Side-chain replacements in a nanobody directed at BolA

The site on cell division protein BolA from Acidithiobacillaceae posed a mixed chemical problem: a binder had to cover nonpolar patches on helices and strands while accommodating the backbone groups, histidines and charges among them. All structures and binding outcomes described here were predicted from modelled interfaces, and none was measured.

Target sequence: MSKTLLEKALREALTPELLEVRDRTEAHAGHSGASEGGHYELTVVSRRFEGLSALDRHRLVYDVSARIPHIHALAIRAWTPDEHAQRAARRSTGRSRPVVL

Starting nanobody: EVQLVESGGGVVQPGGSLRLSCAASGFTVSGSILYWYRQAAGIERELIASIMGEGWIRYVKSVKGRFTISRDNSENTMYLQMNSLRAEDTGLYYCAKASDDIMMIGGPFTDLNIYWGQGTLVTVSS

Structure prediction before any mutation:
Amino acid sequence: MSKTLLEKALREALTPELLEVRDRTEAHAGHSGASEGGHYELTVVSRRFEGLSALDRHRLVYDVSARIPHIHALAIRAWTPDEHAQRAARRSTGRSRPVVL
Amino acid sequence: EVQLVESGGGVVQPGGSLRLSCAASGFTVSGSILYWYRQAAGIERELIASIMGEGWIRYVKSVKGRFTISRDNSENTMYLQMNSLRAEDTGLYYCAKASDDIMMIGGPFTDLNIYWGQGTLVTVSS
Repeated sequence: MSKTLLEKALREALTPELLEVRDRTEAHAGHSGASEGGHYELTVVSRRFEGLSALDRHRLVYDVSARIPHIHALAIRAWTPDEHAQRAARRSTGRSRPVVL
Repeated sequence: EVQLVESGGGVVQPGGSLRLSCAASGFTVSGSILYWYRQAAGIERELIASIMGEGWIRYVKSVKGRFTISRDNSENTMYLQMNSLRAEDTGLYYCAKASDDIMMIGGPFTDLNIYWGQGTLVTVSS
């Protein structure tokens, strides 16, 4: 199952404090992971991103994810714990997210 | 205020070329992830190309080898050079910026918080 494999790989590589993998297309027939490509939204909060540029963080998440078969598309949010806390405090005008799990 | 303005669309014969421009304001293109999308009649917008940083450039299979994304940081402008145009390339072309520094790879994610331009029409008449 591609979602489960992706979660496992991200946890092993990045030891995130928060990891969310959302399947945006339920076209994966019953979670087989081998039948067709999926669309996933990733939220990865990890101390391993500290000191990295936005580009380097996204490359790191992508390099881990690219090893998982049958992924068609990814939307990646890669934050340090401090950055995630700042977004939860609604510091950005017009944006708030109730919970990121 | 984030603003994106596309230009350079027009009518061209198959095999022809066009260069699209995306003038940006309210942010710097050099520090951003930017995208080109297109929309044919009756179809949802599809991601066709993206650019991030100095060397991270992605294309979908249908345009790879024919289209080239680039940017000019001094003019705060992104470009799409379109060569070997085909009838299926006809559509409205948008540049886009995702909010919150989201990186999008592959297929369309049209329901995220995305800043869009008004679009520029490309017609490849055959």

Numbering is sequential along each chain and follows no antibody scheme. Residues belong to the nanobody unless assigned to the target. Each step modified the best design so far, called the incumbent.

Step 1. In the CDR3 loop, Asp100 to Val and Ile105 to Val replaced residues that had, respectively, formed a salt bridge with target Arg87 and contacted target Tyr62 and Leu74. The pair was expected to weaken the complex. No reliable binding geometry emerged, possibly because charge pairing and nonpolar bulk were reduced together.

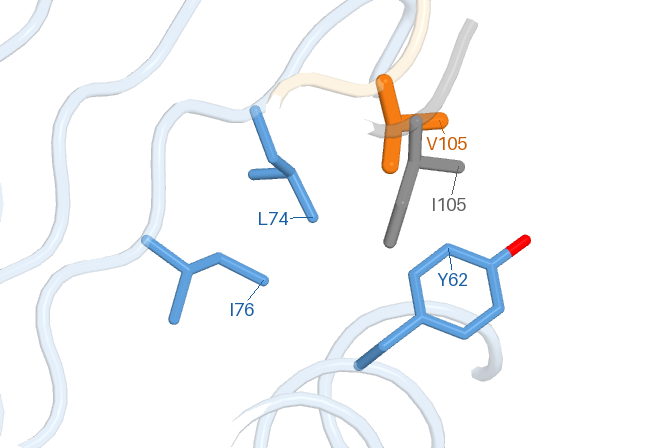
Ile105 to Val, with the old side chain gray, the new one orange, and target Tyr62, Leu74 and Ile76 blue. In every panel, a dashed line is a polar contact in that particular model; the text counts only contacts that most of the models share.

Step 2. Asp100 to Arg and Asp111 to Glu altered the salt-bridge partners of target Arg87 and Arg24. For predicted binding, this was detrimental. The nanobody could not be placed confidently; repulsion between Arg100 and target Arg87 may have contributed.

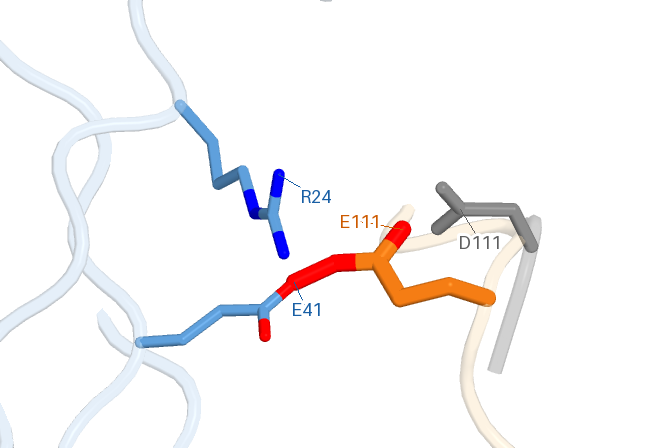
Asp111 to Glu beside target Arg24 and Glu41.

Step 3. Ile102 to Val shortened a side chain resting against target Ala75 and Arg77, while Gly106 to Ile enlarged a residue grazing target His72 and Ala73. Predicted affinity fell. The modelled arrangement was uncertain, leaving lost packing and loop crowding as possible causes.

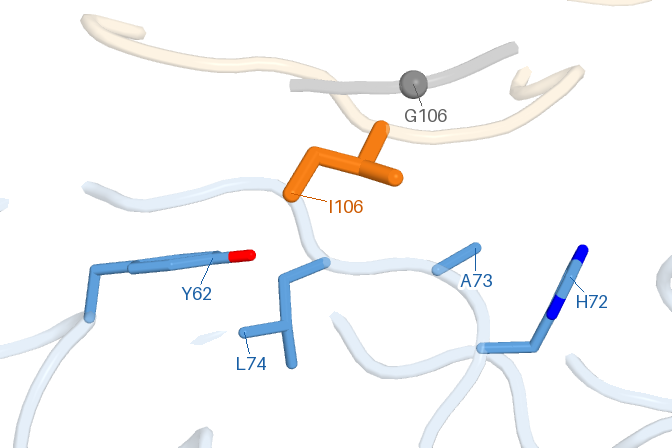
Gly106 to Ile near target His72, Ala73 and Leu74.

Step 4. Met52 to Tyr changed a CDR2 residue lying against target Leu55, and Met104 to Ile one that brushed target Leu74 and Ala75. The pair was expected to strengthen the complex greatly, and the variant became the incumbent. Both new residues made only light contact. However, Trp56 moved from target Leu55 to target Tyr62, Asp101 reached target Trp79, and Phe109 reached target Arg24, although Asp100 lost its salt bridge. The benefit may therefore have been indirect.

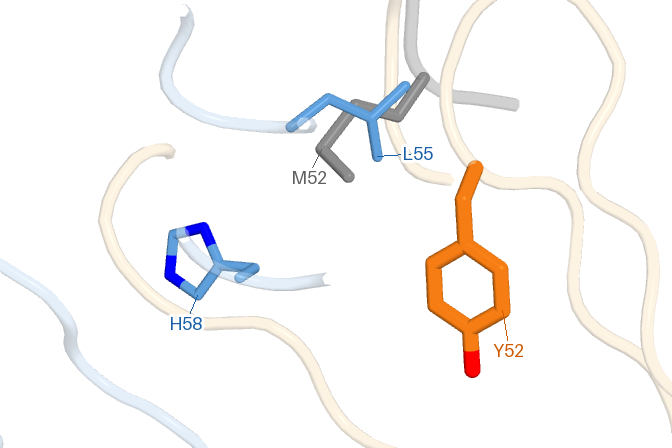
Met52 to Tyr beside target Leu55 and His58.

Step 5. Met103 to Lys altered a residue that contacted target His58 and shared a backbone hydrogen bond with target Ile76; Thr110 to Glu altered one without a steady partner. For predicted binding, this was severely detrimental. No dependable arrangement was found, perhaps because a charged lysine was costly to bury in methionine's place.

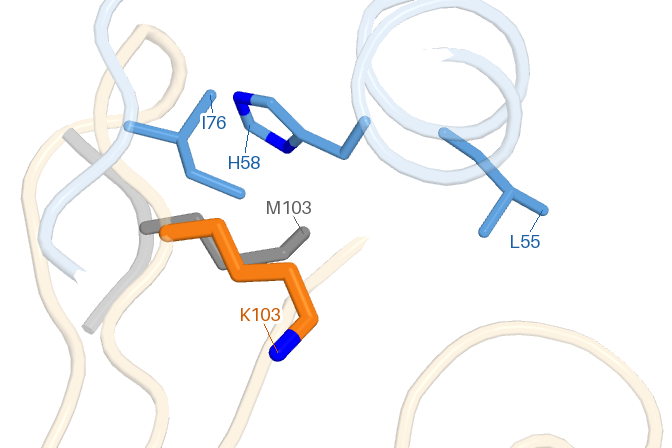
Met103 to Lys near target Leu55, His58 and Ile76.

Step 6. Pro108 to Ala, Phe109 to Pro and Asn113 to Leu were combined. Pro108 had rested on target His28 and His31, Phe109 had covered a patch including target His39, Tyr40 and Ala73 through Ala75, and Asn113 had grazed target Arg97. Predicted affinity fell sharply. The nanobody shifted, and Pro109 retained only target His28, suggesting that lost aromatic coverage contributed.

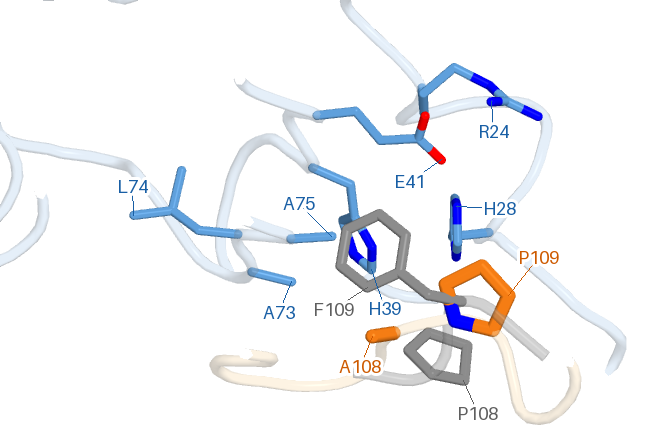
Phe109 to Pro and Pro108 to Ala near target His28, His39 and Ala75.

Step 7. Gly53 to Phe enlarged a residue skimming target Leu55, and Pro108 to His replaced the ring against target His28 and His31. The pair was expected to weaken the complex. Phe53 settled against target Leu55 and His108 made a backbone hydrogen bond to target His28, so the contacts did not readily explain the decline.

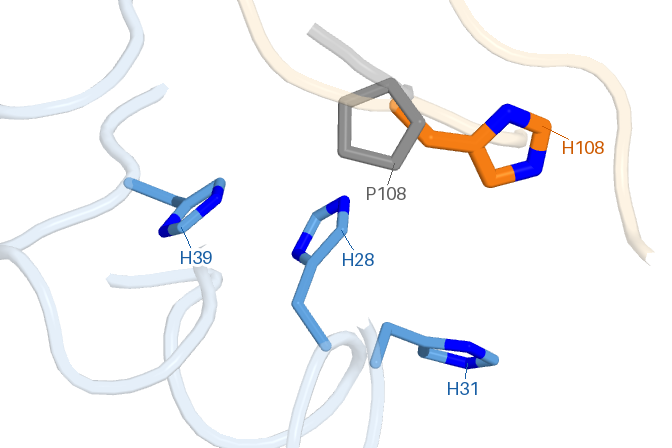
Pro108 to His beside target His28, His31 and His39.

Step 8. Gly107 to Leu changed a residue whose backbone bonded to target His39, and Leu112 to Asp one lightly touching target Glu41, Ala75 and Arg77. For predicted binding, this was strongly detrimental. No trustworthy placement resulted; loop crowding or repulsion from target Glu41 could have been responsible.

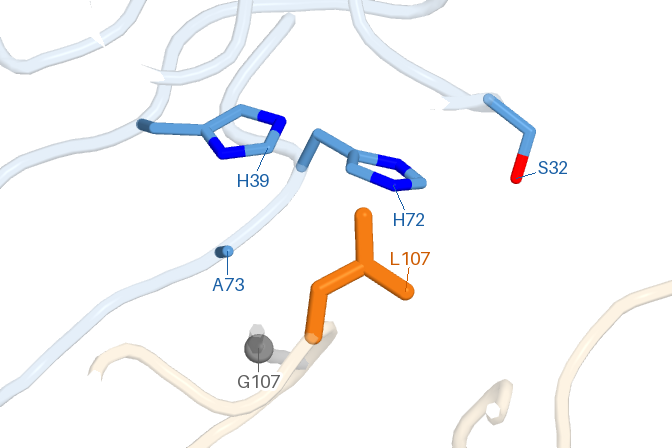
Gly107 to Leu near target His39, His72 and Ala73.

Step 9. Pro108 to Tyr and Asp111 to Glu changed, respectively, the contact with target His28 and His31 and the salt bridge to target Arg24. Predicted affinity stayed about level, and the incumbent was retained. Tyr108 kept both histidine contacts, whereas Glu111 lost the bridge and Asp101 its backbone bond to target His58. Renewed contact between Trp56 and target Leu55 may have compensated.

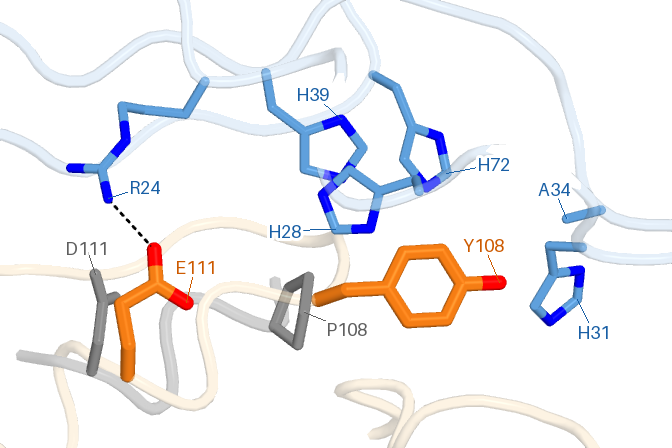
Pro108 to Tyr and Asp111 to Glu near target Arg24, His28 and His31.

Step 10. Tyr52 to Trp enlarged a ring grazing target Leu55, while Pro108 to Leu replaced the partner of target His28 and His31. The pair was expected to strengthen the complex and was carried forward. The nanobody shifted, with Trp52 covering target Ala54, Leu55 and His58. Leu108 and Gly55 made backbone hydrogen bonds to target His28 and Arg59, respectively. Broader contact with the helices plausibly helped.

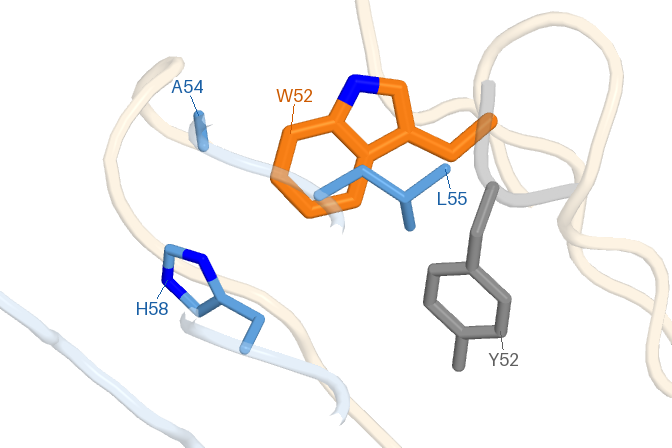
Tyr52 to Trp beside target Ala54, Leu55 and His58.

Step 11. Phe109 to Met, made alone, removed the ring spanning target Arg24, His39 through Glu41, and Ala73 through Ala75. For predicted binding, it was highly detrimental. Methionine reached only target Glu41 and Ala75, and hydrogen bonds to target His28 and Arg59 disappeared elsewhere. A flexible nonpolar chain apparently could not substitute for a broad, flat ring.

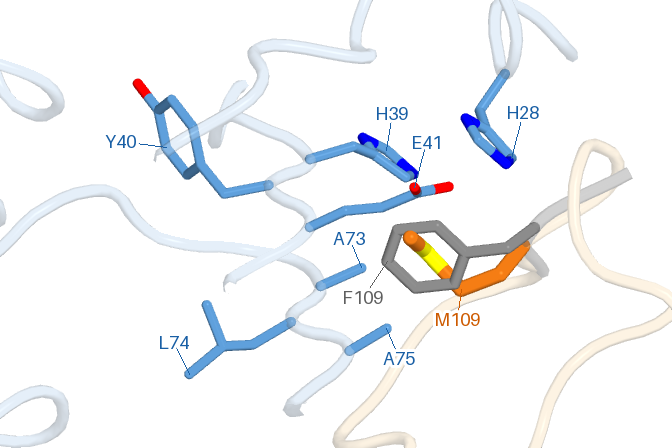
Phe109 to Met near target His39, Tyr40, Glu41 and Ala75.

Step 12. Ile33 to Tyr changed a CDR1 residue with no stable target contact. Predicted affinity rose, and the variant became the incumbent. Tyr33 lay against target Leu55 and His58, hydrogen bonding to the former's backbone and to the latter. Its reach and hydroxyl group seemingly outweighed reduced packing by Trp52 and a lost bond between Glu44 and target His28.

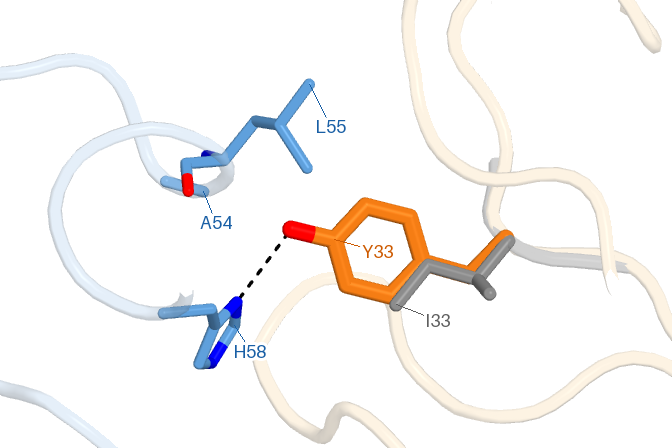
Ile33 to Tyr beside target Ala54, Leu55 and His58.

Step 13. Met103 to Phe replaced the residue contacting target His58 and the backbone of target Ile76. It was expected to weaken the complex. Phe103 kept both interactions and added packing against target Ile76, but Asp101 lost its backbone bond to target His58. The rigid ring may have disturbed the neighbouring loop.

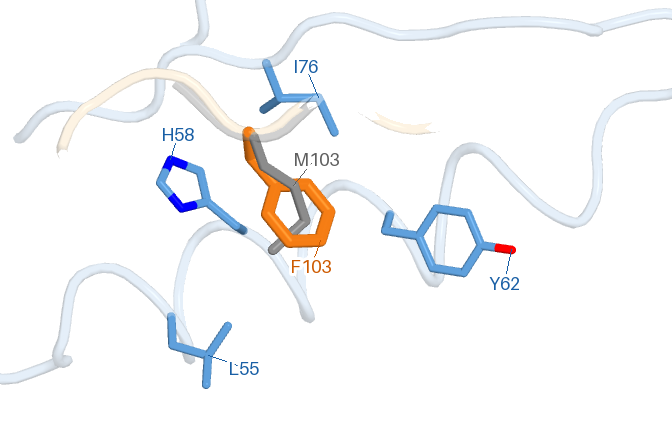
Met103 to Phe near target His58, Tyr62 and Ile76.

Step 14. Trp52 to Tyr, Trp56 to Phe and Arg58 to Tyr were combined in CDR2. Trp52 had by now only brushed target Leu55, Trp56 had covered target Leu55, Arg59 and Tyr62, and Arg58 had grazed target Tyr62. For predicted binding, the set was beneficial, and it was kept. Both tyrosines made light contact, and Phe56 retained target Leu55 and Arg59. Ile102 and Met103 gained packing against target Ala75 and Ile76, respectively, suggesting that CDR3 seated better.

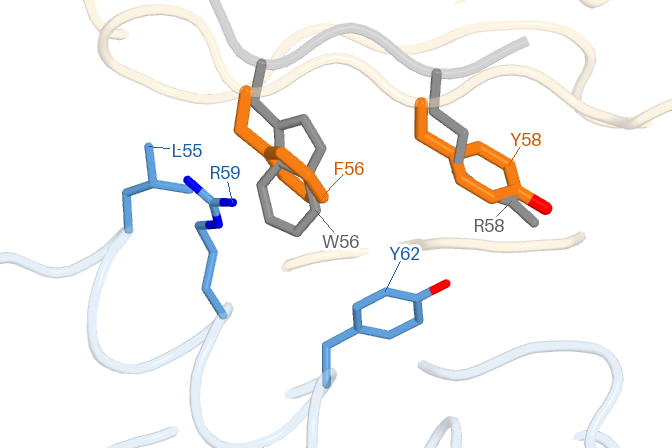
Trp56 to Phe and Arg58 to Tyr near target Leu55, Arg59 and Tyr62.

Step 15. Glu54 to Asp, Phe56 to Trp and Asn113 to Gln came next. Glu54 had skimmed target Leu55, Phe56 had covered target Leu55 and Arg59, and Asn113 had lacked a steady partner. Predicted affinity stayed roughly level, leaving the incumbent in place. Trp56 added target Tyr62 and the other two gained nothing, so either ring appeared adequate at position 56.

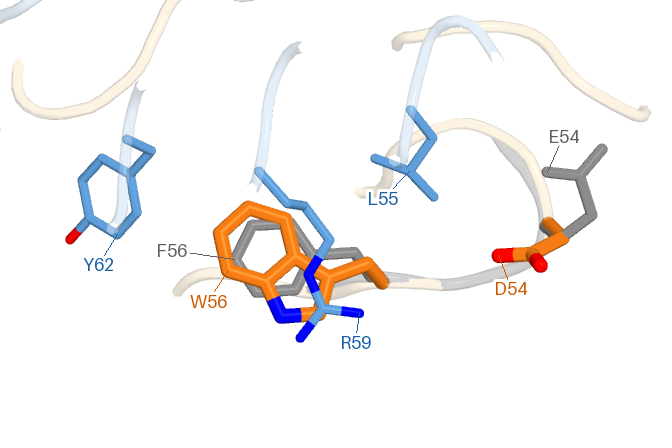
Phe56 to Trp and Glu54 to Asp near target Leu55, Arg59 and Tyr62.

Step 16. Tyr52 to Ala and Tyr58 to Arg removed rings lightly touching target Leu55 and Tyr62, respectively. The pair was expected to weaken the complex. Although Arg58 lay against target Tyr62 and hydrogen bonded to it, the CDR3 packing gained in step 14 vanished. One or both tyrosines may have supported that loop indirectly.

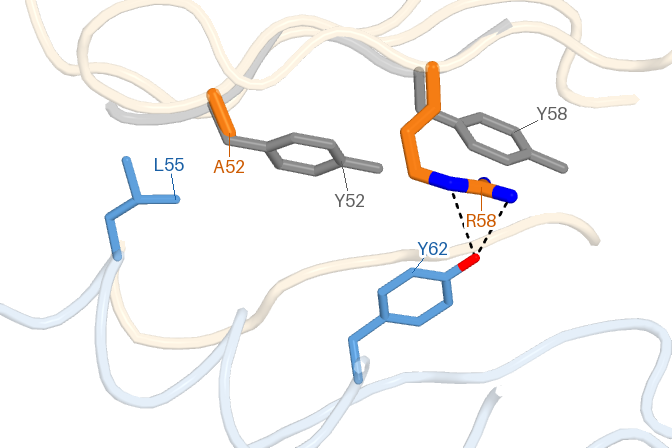
Tyr58 to Arg and Tyr52 to Ala beside target Leu55 and Tyr62.

Step 17. Ile102 to Thr changed the partner of target Ala75 and Arg77, and Gly106 to Thr a residue brushing target His72 and Ala73. Predicted affinity fell steeply. The threonines hydrogen bonded to target Arg77 and Leu74, but packing was lost at target Ala75, Ile76 and His39, as was the bond from Tyr33 to target Leu55. The new polar contacts apparently could not repay a poorer fit.

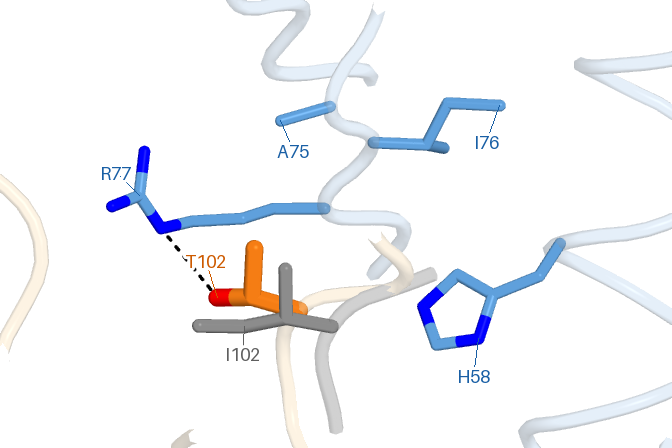
Ile102 to Thr beside target Ala75, Ile76 and Arg77.

Step 18. Gly106 to Val and Gly107 to His added side chains where the loop skimmed target His72 and Ala73. For predicted binding, this was severely detrimental. The complex could not be modelled confidently, perhaps because the loop needed glycine's small size or backbone freedom.

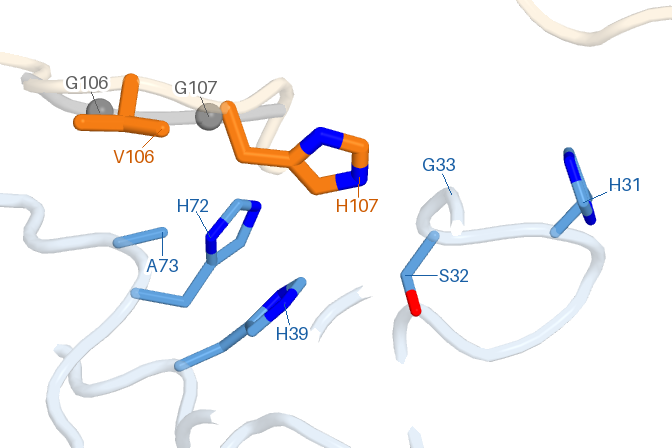
Gly107 to His and Gly106 to Val near target His39, His72 and Ala73.

The best design was that of step 14, which had a confidently modelled interface and was predicted to bind far better than the start. It differed in carrying Tyr33, Tyr52, Phe56, Tyr58, Ile104 and Leu108.

Final sequence: EVQLVESGGGVVQPGGSLRLSCAASGFTVSGSYLYWYRQAAGIERELIASIYGEGFIYYVKSVKGRFTISRDNSENTMYLQMNSLRAEDTGLYYCAKASDDIMIIGGLFTDLNIYWGQGTLVTVSS

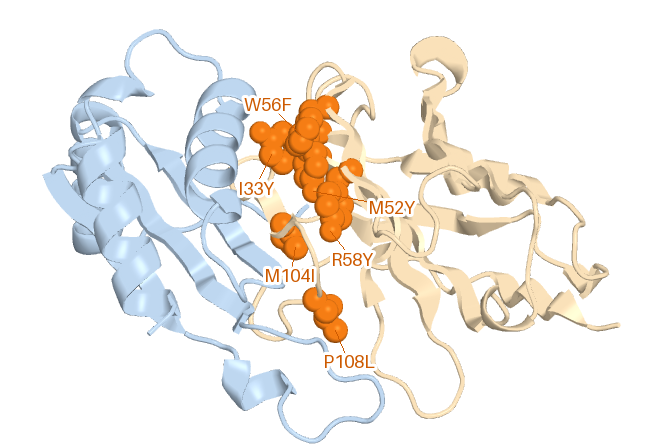
The final complex, with the target pale blue, the nanobody pale orange and side chains differing from the start as orange spheres.

The predictions favored a CDR3 that paired its backbone with target Ile76 and Leu74, through Met103 and Ile105, and covered the strands with nonpolar side chains. Single replacements supported a broad aromatic ring at 109, flexible methionine over phenylalanine at 103, and tyrosine at 33 for packing and hydrogen bonding at target Leu55 and His58. Combined replacements suggested, less certainly, isoleucine at 102 and an aromatic residue at 52, with either phenylalanine or tryptophan at 56. Acidic residues completed the modelled interface: Asp101 paired with target Arg87, Asp111 with target Arg24, and framework Glu44 with target His28.

The predictions disfavored variants that enlarged Gly106 or Gly107, placed charge at 103 or 112, or removed Asp100, although none of these changes was tested alone. They also argued against gaining a local hydrogen bond at the expense of CDR3 packing on the target strands.